The target was the S component of a bacterial ECF transporter.

Target sequence: MRLSVKAMTITGAILLGGYAMGGTALLNLIFPPYGDHFLITMSSVYPGYHATRTFGDILVGVCYGATDGAFAGALFTWTYNYFAG

Starting minibinder sequence: DEELEKELEELEDDAFLILIFAIMTAVEIALLKKFMEEEEDGGGSGGVKPILEKIIEILQKKLRIFLRYLKELVEEQEEVEEEAKQQ

Predicted starting complex, target first:
Amino acid sequence: MRLSVKAMTITGAILLGGYAMGGTALLNLIFPPYGDHFLITMSSVYPGYHATRTFGDILVGVCYGATDGAFAGALFTWTYNYFAG
Amino acid sequence: DEELEKELEELEDDAFLILIFAIMTAVEIALLKKFMEEEEDGGGSGGVKPILEKIIEILQKKLRIFLRYLKELVEEQEEVEEEAKQQ
Repeated sequence: MRLSVKAMTITGAILLGGYAMGGTALLNLIFPPYGDHFLITMSSVYPGYHATRTFGDILVGVCYGATDGAFAGALFTWTYNYFAG
Repeated sequence: DEELEKELEELEDDAFLILIFAIMTAVEIALLKKFMEEEEDGGGSGGVKPILEKIIEILQKKLRIFLRYLKELVEEQEEVEEEAKQQ
């Protein structure tokens, strides 16, 4: 059985960018100080991302998270398919 | 008392997310190292090894950041738990 690289790449982008970064950032905006530690950690990992509770910074974080998730999804799927035969 | 419980829940949520990203990063490093070993054994795939080594180096730096912040967060959780015990 082989997994689709495209589908898994999109899945990773949605999970990490949309839910992890976007969801946490929106909850942080609505219910401060929820998620501050995670978002500050991500500001150390993602150059140019800042945990400032602005829609501009939230978008930057989502874009970085989506890219990060896309890379993870693609890599995981390529490796799985390589060994699955 | 309820306030301390909410603080612990928020710290737990943050720690969980950081842990997930750290595990993901560690798995990525392991998979790339495994792939690099197969390239060396294959011999004929060409010279992608320097690129893979650079990517692994970047991921290792990322993992160290995640682990540092996770350690700090666990220490904060212990402080909050100790404060709750004294209440």

All structures and binding outcomes described here are computed predictions, and none has been tested by experiment.

## Variant 1: positions 21 and 76

The starting binder, which served as the first working design, received two changes: phenylalanine 21 to isoleucine and glutamate 76 to histidine. Phe21, in the first helix, lay against target Leu16, Ala20, Phe38 and Met42, while Glu76, in the second, hydrogen-bonded to target His37.

With these changes, the binder was expected to bind far less tightly. It could not be placed reliably on the target, so no contacts were available to explain the loss.

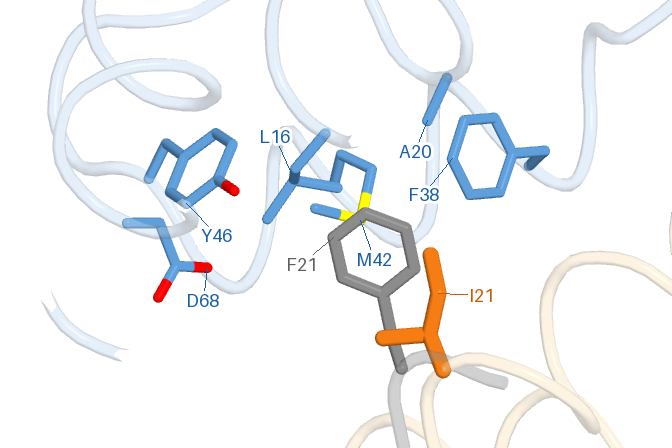
Phenylalanine 21 (old side chain, gray) to isoleucine (new, orange), with target residues in blue, including Leu16, Ala20, Phe38 and Met42. Only one of the repeated predictions is pictured each time, with dashes for its possible hydrogen bonds; some don't hold up in repeat predictions, and the text doesn't count them.

## Variant 2: position 21

The next change, phenylalanine 21 to alanine, replaced the same ring beside target Leu16, Ala20, Phe38 and Met42.

Taken alone, it was predicted to bind less tightly than the working design. Ala21 made no lasting contact, probably because a methyl group could not reach this hydrophobic patch. Elsewhere, the binder lost packing from Glu10 and Asp14, while its Ile55 met target Phe71.

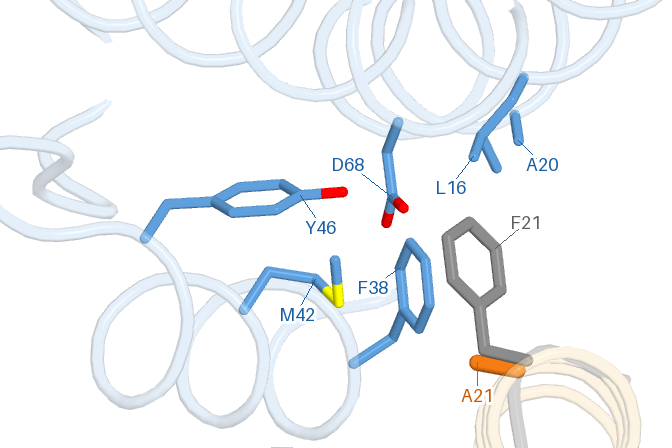
Phenylalanine 21 to alanine, beside target Leu16, Ala20, Phe38 and Met42.

## Variant 3: positions 31 and 38

This variant changed leucine 31 to glutamine and glutamate 38 to arginine, both in the first helix. Leu31 touched target Phe76 and Thr79, and Glu38 grazed target Tyr82.

Against the working design, predicted binding was roughly a tie, and neither change was kept. Gln31 rested on target Leu75 and Thr79, and Arg38 on target Tyr82. The methylene groups of these polar side chains may have supplied adequate packing.

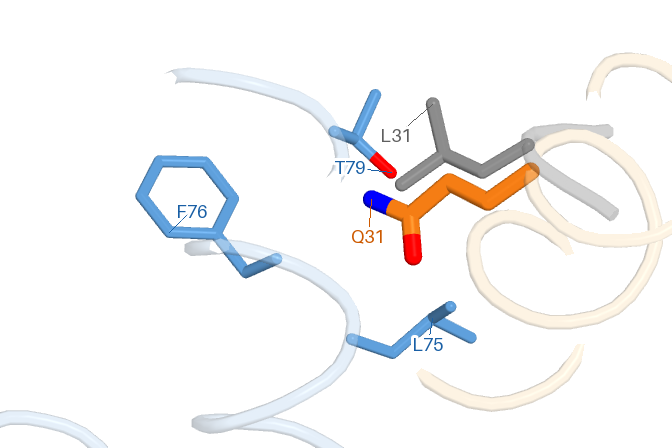
Leucine 31 to glutamine, beside target Leu75, Phe76 and Thr79.

## Variant 4: position 62

The single change was lysine 62 to arginine, in the second helix. Lys62 leaned on target Val45 and formed a salt bridge with target Asp68.

The target was predicted to find this binder a tighter partner, and it became the working design. Arg62 had the same partners, so the contacts alone did not explain the gain. Its broad guanidinium group may have met the carboxylate with better geometry.

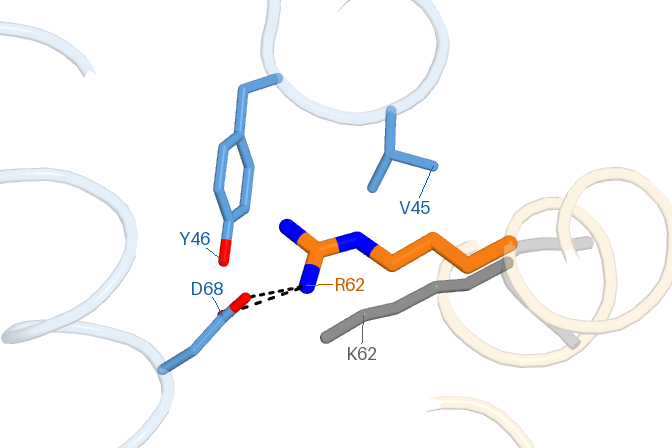
Lysine 62 to arginine, beside target Val45, Tyr46 and Asp68.

## Variant 5: position 71

Changing lysine 71 to serine altered a second-helix residue with no stable target contact.

Computationally, this binder bound comparably to the working design, which was retained. Ser71 also stayed clear of the target, as expected for a position outside the interface.

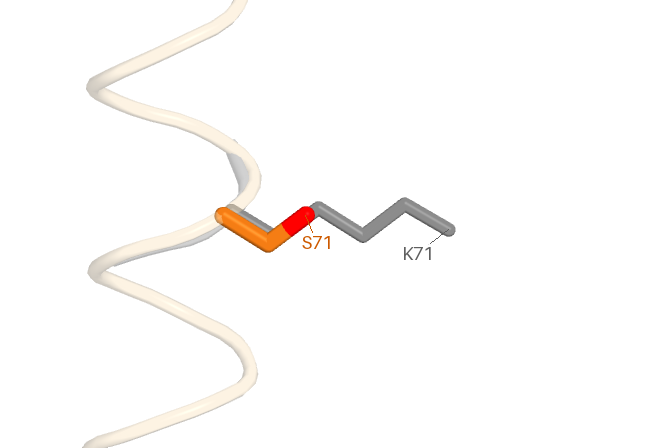
Lysine 71 to serine, with no target residue near enough to show.

## Variant 6: position 21

Changing phenylalanine 21 to tryptophan enlarged the ring facing target Leu16, Ala20, Phe38 and Met42.

With tryptophan, the binder was expected to bind about as tightly, and Phe21 stayed. Trp21 preserved those contacts, reached target Met21 and hydrogen-bonded to target Tyr46 and Asp68. Extra hydrogen bonds need not help, since polar groups must give up water to form them, and that cost may have applied here.

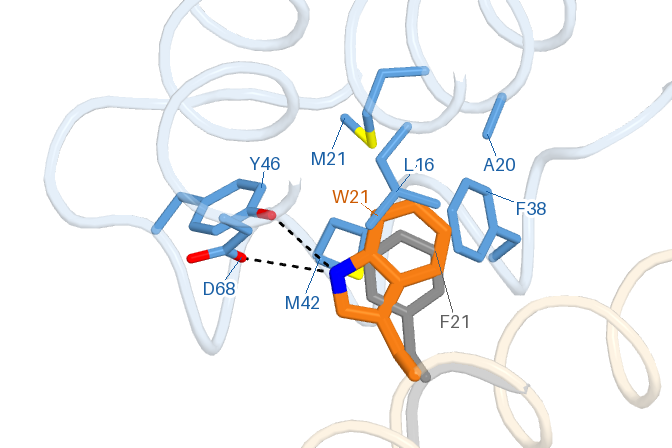
Phenylalanine 21 to tryptophan, among target residues including Met21, Phe38, Tyr46 and Asp68.

## Variant 7: positions 17, 28 and 62

Three changes came together: leucine 17 to phenylalanine, glutamate 28 to aspartate and arginine 62 to phenylalanine. Leu17 touched target Phe38, Glu28 lay along target Phe71 and Leu75, and Arg62 engaged target Val45 and Asp68.

Taken together, they were predicted to weaken binding greatly relative to the working design. No dependable bound arrangement emerged. Removing the salt-bridging charge was a plausible cause, but its effect could not be separated from the others.

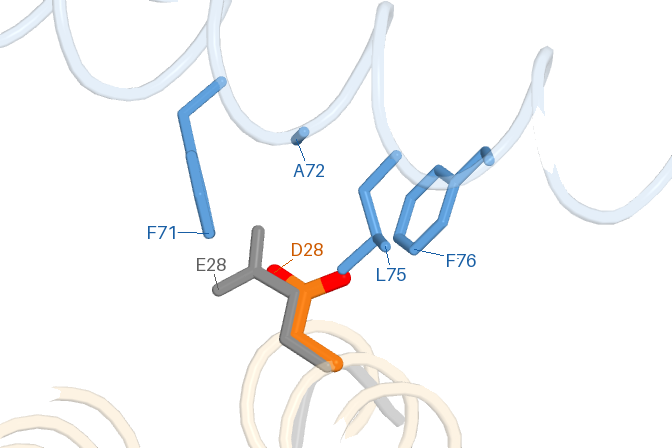
Glutamate 28 to aspartate, overlaid on the earlier design's pose beside target Phe71, Ala72, Leu75 and Phe76.

## Variant 8: positions 21, 32 and 65

The changes were phenylalanine 21 to methionine, leucine 32 to isoleucine and isoleucine 65 to asparagine. Phe21 occupied its hydrophobic patch, Leu32 touched target Leu75, and Ile65 covered target Ser44 and Val45.

In predicted binding, the advantage went to the working design. Met21 retained only target Leu16 and Met42, Ile32 kept its partner, and Asn65 merely brushed target Ser44, which lost its hydrogen bond with binder Tyr69. Reduced nonpolar packing at position 65 may have contributed.

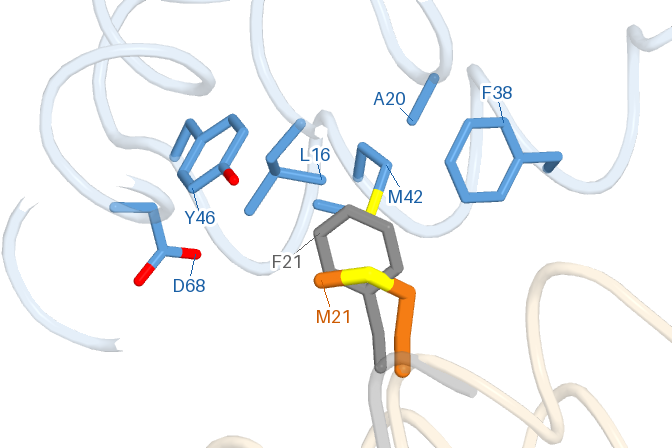
Phenylalanine 21 to methionine, beside target Leu16, Ala20, Phe38 and Met42.

## Variant 9: positions 31 and 69

This variant changed leucine 31 to isoleucine and tyrosine 69 to asparagine. In the working design, Leu31 touched target Leu75 and Thr79, while Tyr69 lay over target Thr41 and Ser44, hydrogen-bonding to the latter.

The target was expected to find this a tighter partner, and both changes were carried forward. Ile31 added target Phe76 to its contacts, and Asn69 hydrogen-bonded to target Thr41. Either fuller hydrophobic packing or the compact polar pairing could have been responsible.

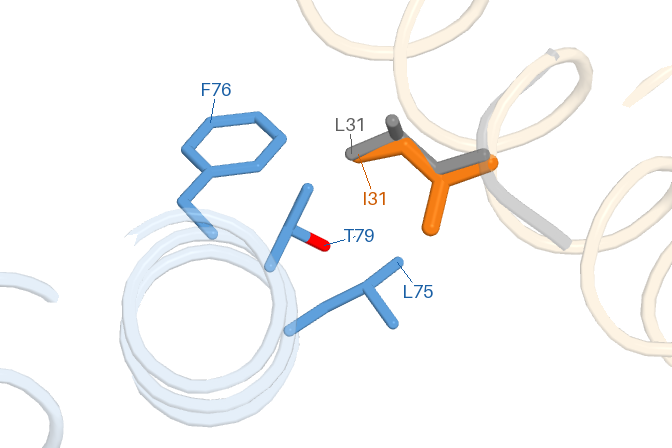
Leucine 31 to isoleucine, beside target Leu75, Phe76 and Thr79.

## Variant 10: positions 1, 66 and 74

The changes were aspartate 1 to serine, phenylalanine 66 to leucine and valine 74 to leucine. Only Phe66, in the second helix, consistently touched the target, at Thr41, Met42 and Val45.

Computationally, this binder compared favorably with the working design and replaced it. Leu66 touched only target Val45, and Ser1 and Leu74 remained off the interface. The contacts did not explain the gain, although leucine's strong preference for helices may have helped.

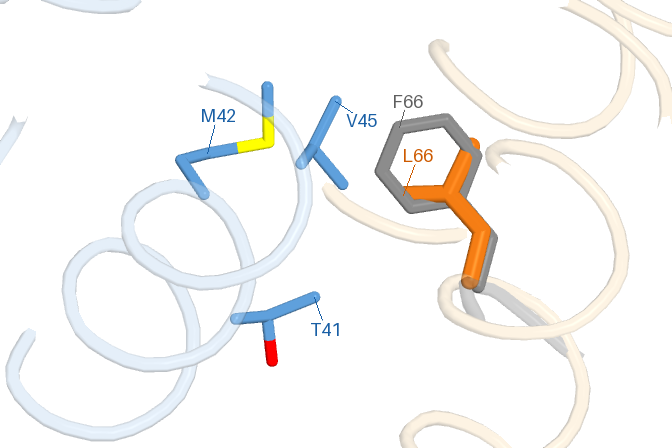
Phenylalanine 66 to leucine, beside target Thr41, Met42 and Val45.

## Variant 11: position 11

Changing leucine 11 to asparagine altered a first-helix residue that rested against target His37.

With asparagine, the binder was expected to bind less tightly. Asn11 hydrogen-bonded to the same histidine, but that bond apparently did not repay the loss of nonpolar packing against the ring.

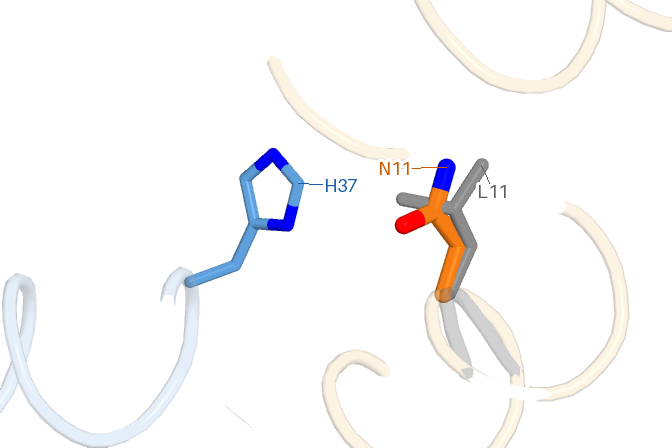
Leucine 11 to asparagine, beside target His37.

## Variant 12: positions 18 and 65

This variant changed isoleucine 18 to serine and isoleucine 65 to valine. Ile18 sat against target Phe38 and Thr41, and Ile65 against target Ser44 and Val45.

Taken as a pair, the changes gave much weaker predicted binding than the working design. Ser18 scarcely reached its partners, Val65 lost target Val45, and binder Glu10 left target Tyr34. Shortening a side chain on each helix probably left the interface underfilled.

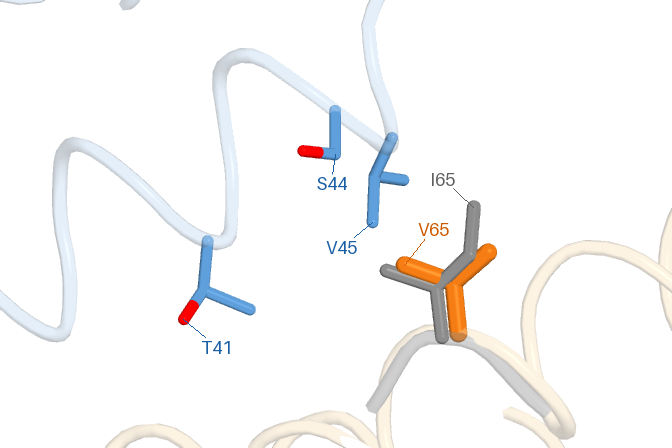
Isoleucine 65 to valine, beside target Thr41, Ser44 and Val45.

## Variant 13: positions 17 and 65

Two isomer exchanges followed, leucine 17 to isoleucine and isoleucine 65 to leucine. Leu17 touched target Phe38, and Ile65 target Ser44 and Val45.

The predicted advantage lay heavily with the working design. Ile17 kept its partner, but Leu65 lost target Ser44, and binder Ile31 lost target Thr79. Because side-chain size was conserved, branching seemed to matter at one or both positions.

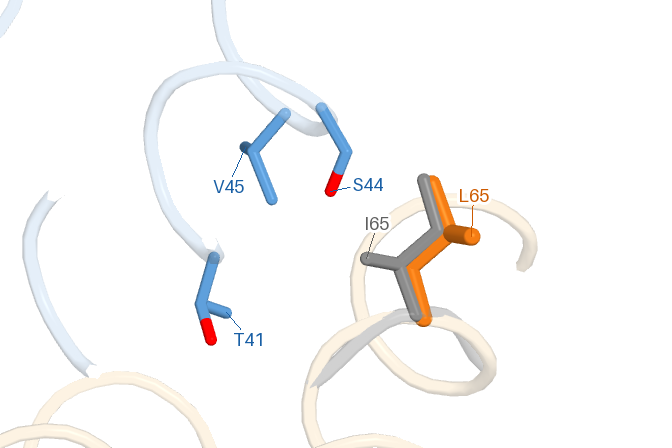
Isoleucine 65 to leucine, beside target Thr41, Ser44 and Val45.

## Variant 14: positions 24, 35 and 76

The changes were methionine 24 to tryptophan, phenylalanine 35 to asparagine and glutamate 76 to leucine. Met24 nestled among target Leu16, Ala72 and Phe76. Phe35 skimmed target Leu75 and Thr79, and Glu76 now only grazed target His37.

The target was predicted to find this a far looser partner. Trp24 lost target Leu16, Asn35 had no stable contact, and Leu76 remained marginal. The rigid indole may have fitted poorly where flexible methionine had served, though it was not tested alone.

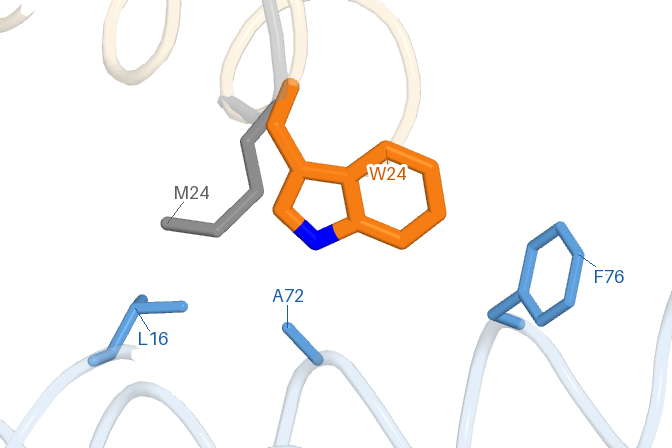
Methionine 24 to tryptophan, beside target Leu16, Ala72 and Phe76.

## Variant 15: positions 21, 35 and 73

This variant changed phenylalanine 21 to methionine, phenylalanine 35 to methionine and leucine 73 to alanine. Phe21 filled its hydrophobic patch, Phe35 skimmed target Leu75 and Thr79, and Leu73 touched target His37.

Computationally, it bound comparably to the working design and was not adopted. Met21 held target Leu16 and Met42, Met35 grazed target Leu75, and Ala73 lost contact. Methionine thus seemed tolerable at position 21, suggesting that the other changes mattered more in variant 8.

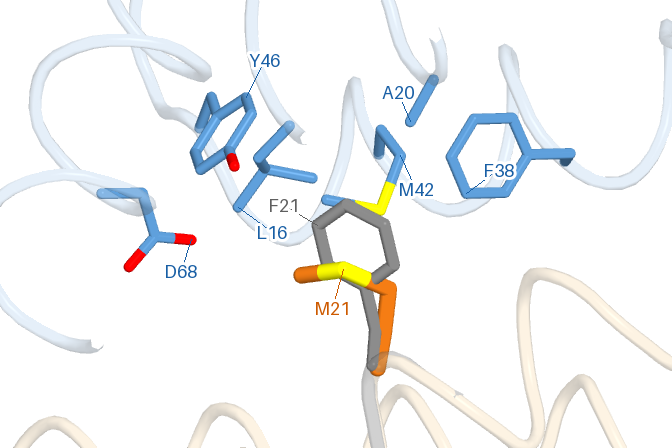
Phenylalanine 21 to methionine, with target Leu16, Ala20, Phe38 and Met42 nearby.

## Variant 16: positions 18, 27 and 62

The changes were isoleucine 18 to leucine, valine 27 to leucine and arginine 62 to histidine. Ile18 touched target Phe38 and Thr41, Val27 target Phe76, and Arg62 target Val45 and Asp68.

With all three, the binder was expected to bind less tightly. Both leucines kept the old contacts. His62 hydrogen-bonded to the backbone of target Val45 but formed no salt bridge, and binder Glu28 lay near target Asp68. Poorer charge pairing was therefore a likely contributor.

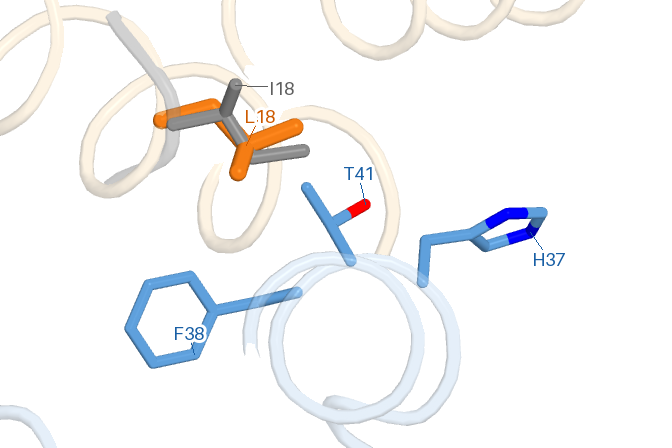
Isoleucine 18 to leucine, beside target His37, Phe38 and Thr41.

## Variant 17: positions 10, 49 and 76

This variant changed glutamate 10 to asparagine, lysine 49 to valine and glutamate 76 to leucine. Glu10 rested on target Tyr34, Lys49 had no lasting contact, and Glu76 grazed target His37.

Taken together, the changes were predicted to tighten binding, and all entered the working design. The new residues made essentially the same contacts, which left the gain unexplained.

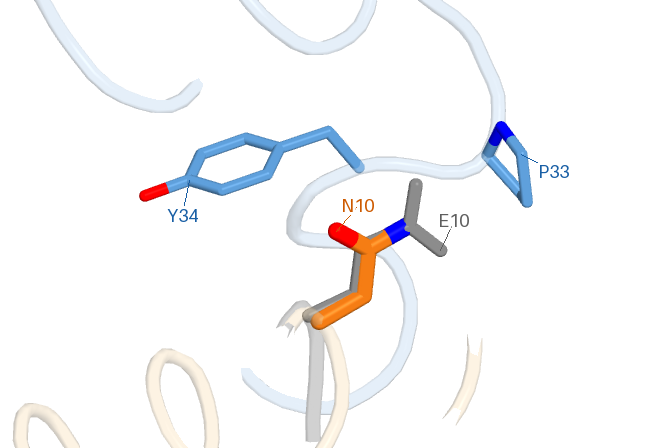
Glutamate 10 to asparagine, beside target Pro33 and Tyr34.

## Variant 18: positions 65 and 69

The changes were isoleucine 65 to phenylalanine and asparagine 69 to histidine, a helical turn apart. Ile65 covered target Ser44 and Val45, and Asn69 hydrogen-bonded to target Thr41.

In modelled binding, the working design held the advantage. Phe65 lost target Val45, and His69 still touched target Thr41 but hydrogen-bonded to target Ser44 instead. One or both rings may have been too bulky to seat well.

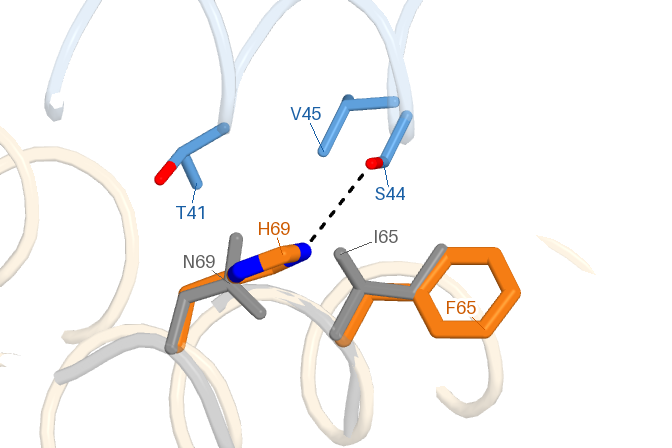
Isoleucine 65 to phenylalanine and asparagine 69 to histidine, beside target Thr41, Ser44 and Val45.

## Variant 19: positions 18 and 28

This variant changed isoleucine 18 to threonine and glutamate 28 to tryptophan. Ile18 touched target Phe38 and Thr41, and Glu28 lay across target Phe71, Ala72, Leu75 and Phe76.

The target was expected to find this a much looser partner. Thr18 hardly reached its partners, Trp28 retained only target Ala72 and Leu75, and binder Met24 and Val27 both lost target Phe76. A gap at position 18, crowding at 28, or both could account for this.

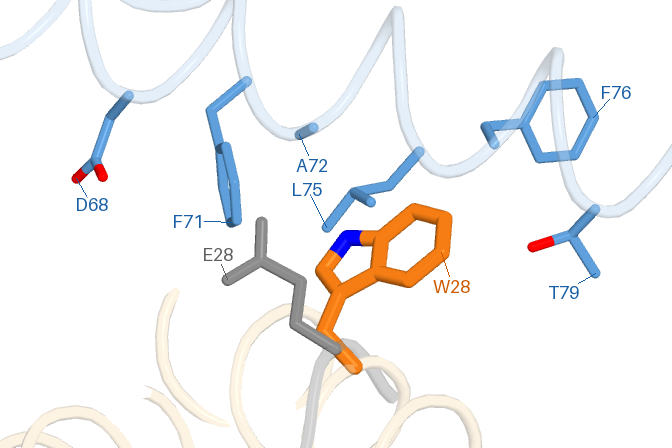
Glutamate 28 to tryptophan, among target residues including Phe71, Ala72, Leu75 and Phe76.

## The resulting design

Variant 17 was the best overall, with far better predicted binding than the start. It carried Ser1, Asn10, Ile31, Val49, Arg62, Leu66, Asn69, Leu74 and Leu76.

Final sequence: SEELEKELENLEDDAFLILIFAIMTAVEIAILKKFMEEEEDGGGSGGVVPILEKIIEILQKRLRILLRNLKELLELQEEVEEEAKQQ

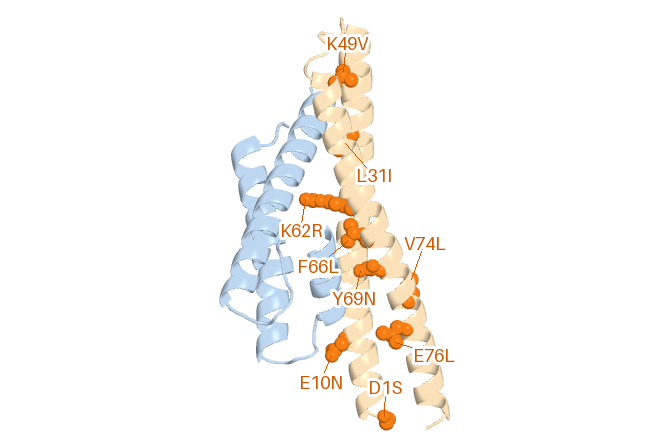
The final complex, with the target pale blue, the binder pale orange and side chains that differ from the start as orange spheres.

The predictions favored a largely hydrophobic face on the binder's first helix. Leu11, Leu17 and Ile18 covered target His37, Phe38 and Thr41, while Met24, Val27, Glu28, Ile31 and Leu32 covered the surface around target Leu75 and Phe76. Between them, position 21 called for a large nonpolar side chain: phenylalanine, tryptophan and apparently methionine served, whereas alanine fell short.

On the second helix, they favored arginine at 62 opposite target Asp68 and isoleucine at 65 across target Ser44 and Val45, with Leu66 and Asn69 supported only as parts of combined changes. Every variant replacing Ile18, Glu28, Arg62 or Ile65 had weaker predicted binding, though always alongside other changes. The predictions thus argued against trading nonpolar packing at 11, 18 or 65 for small polar groups, placing tryptophan at 24 or 28, and giving up the positive charge at 62.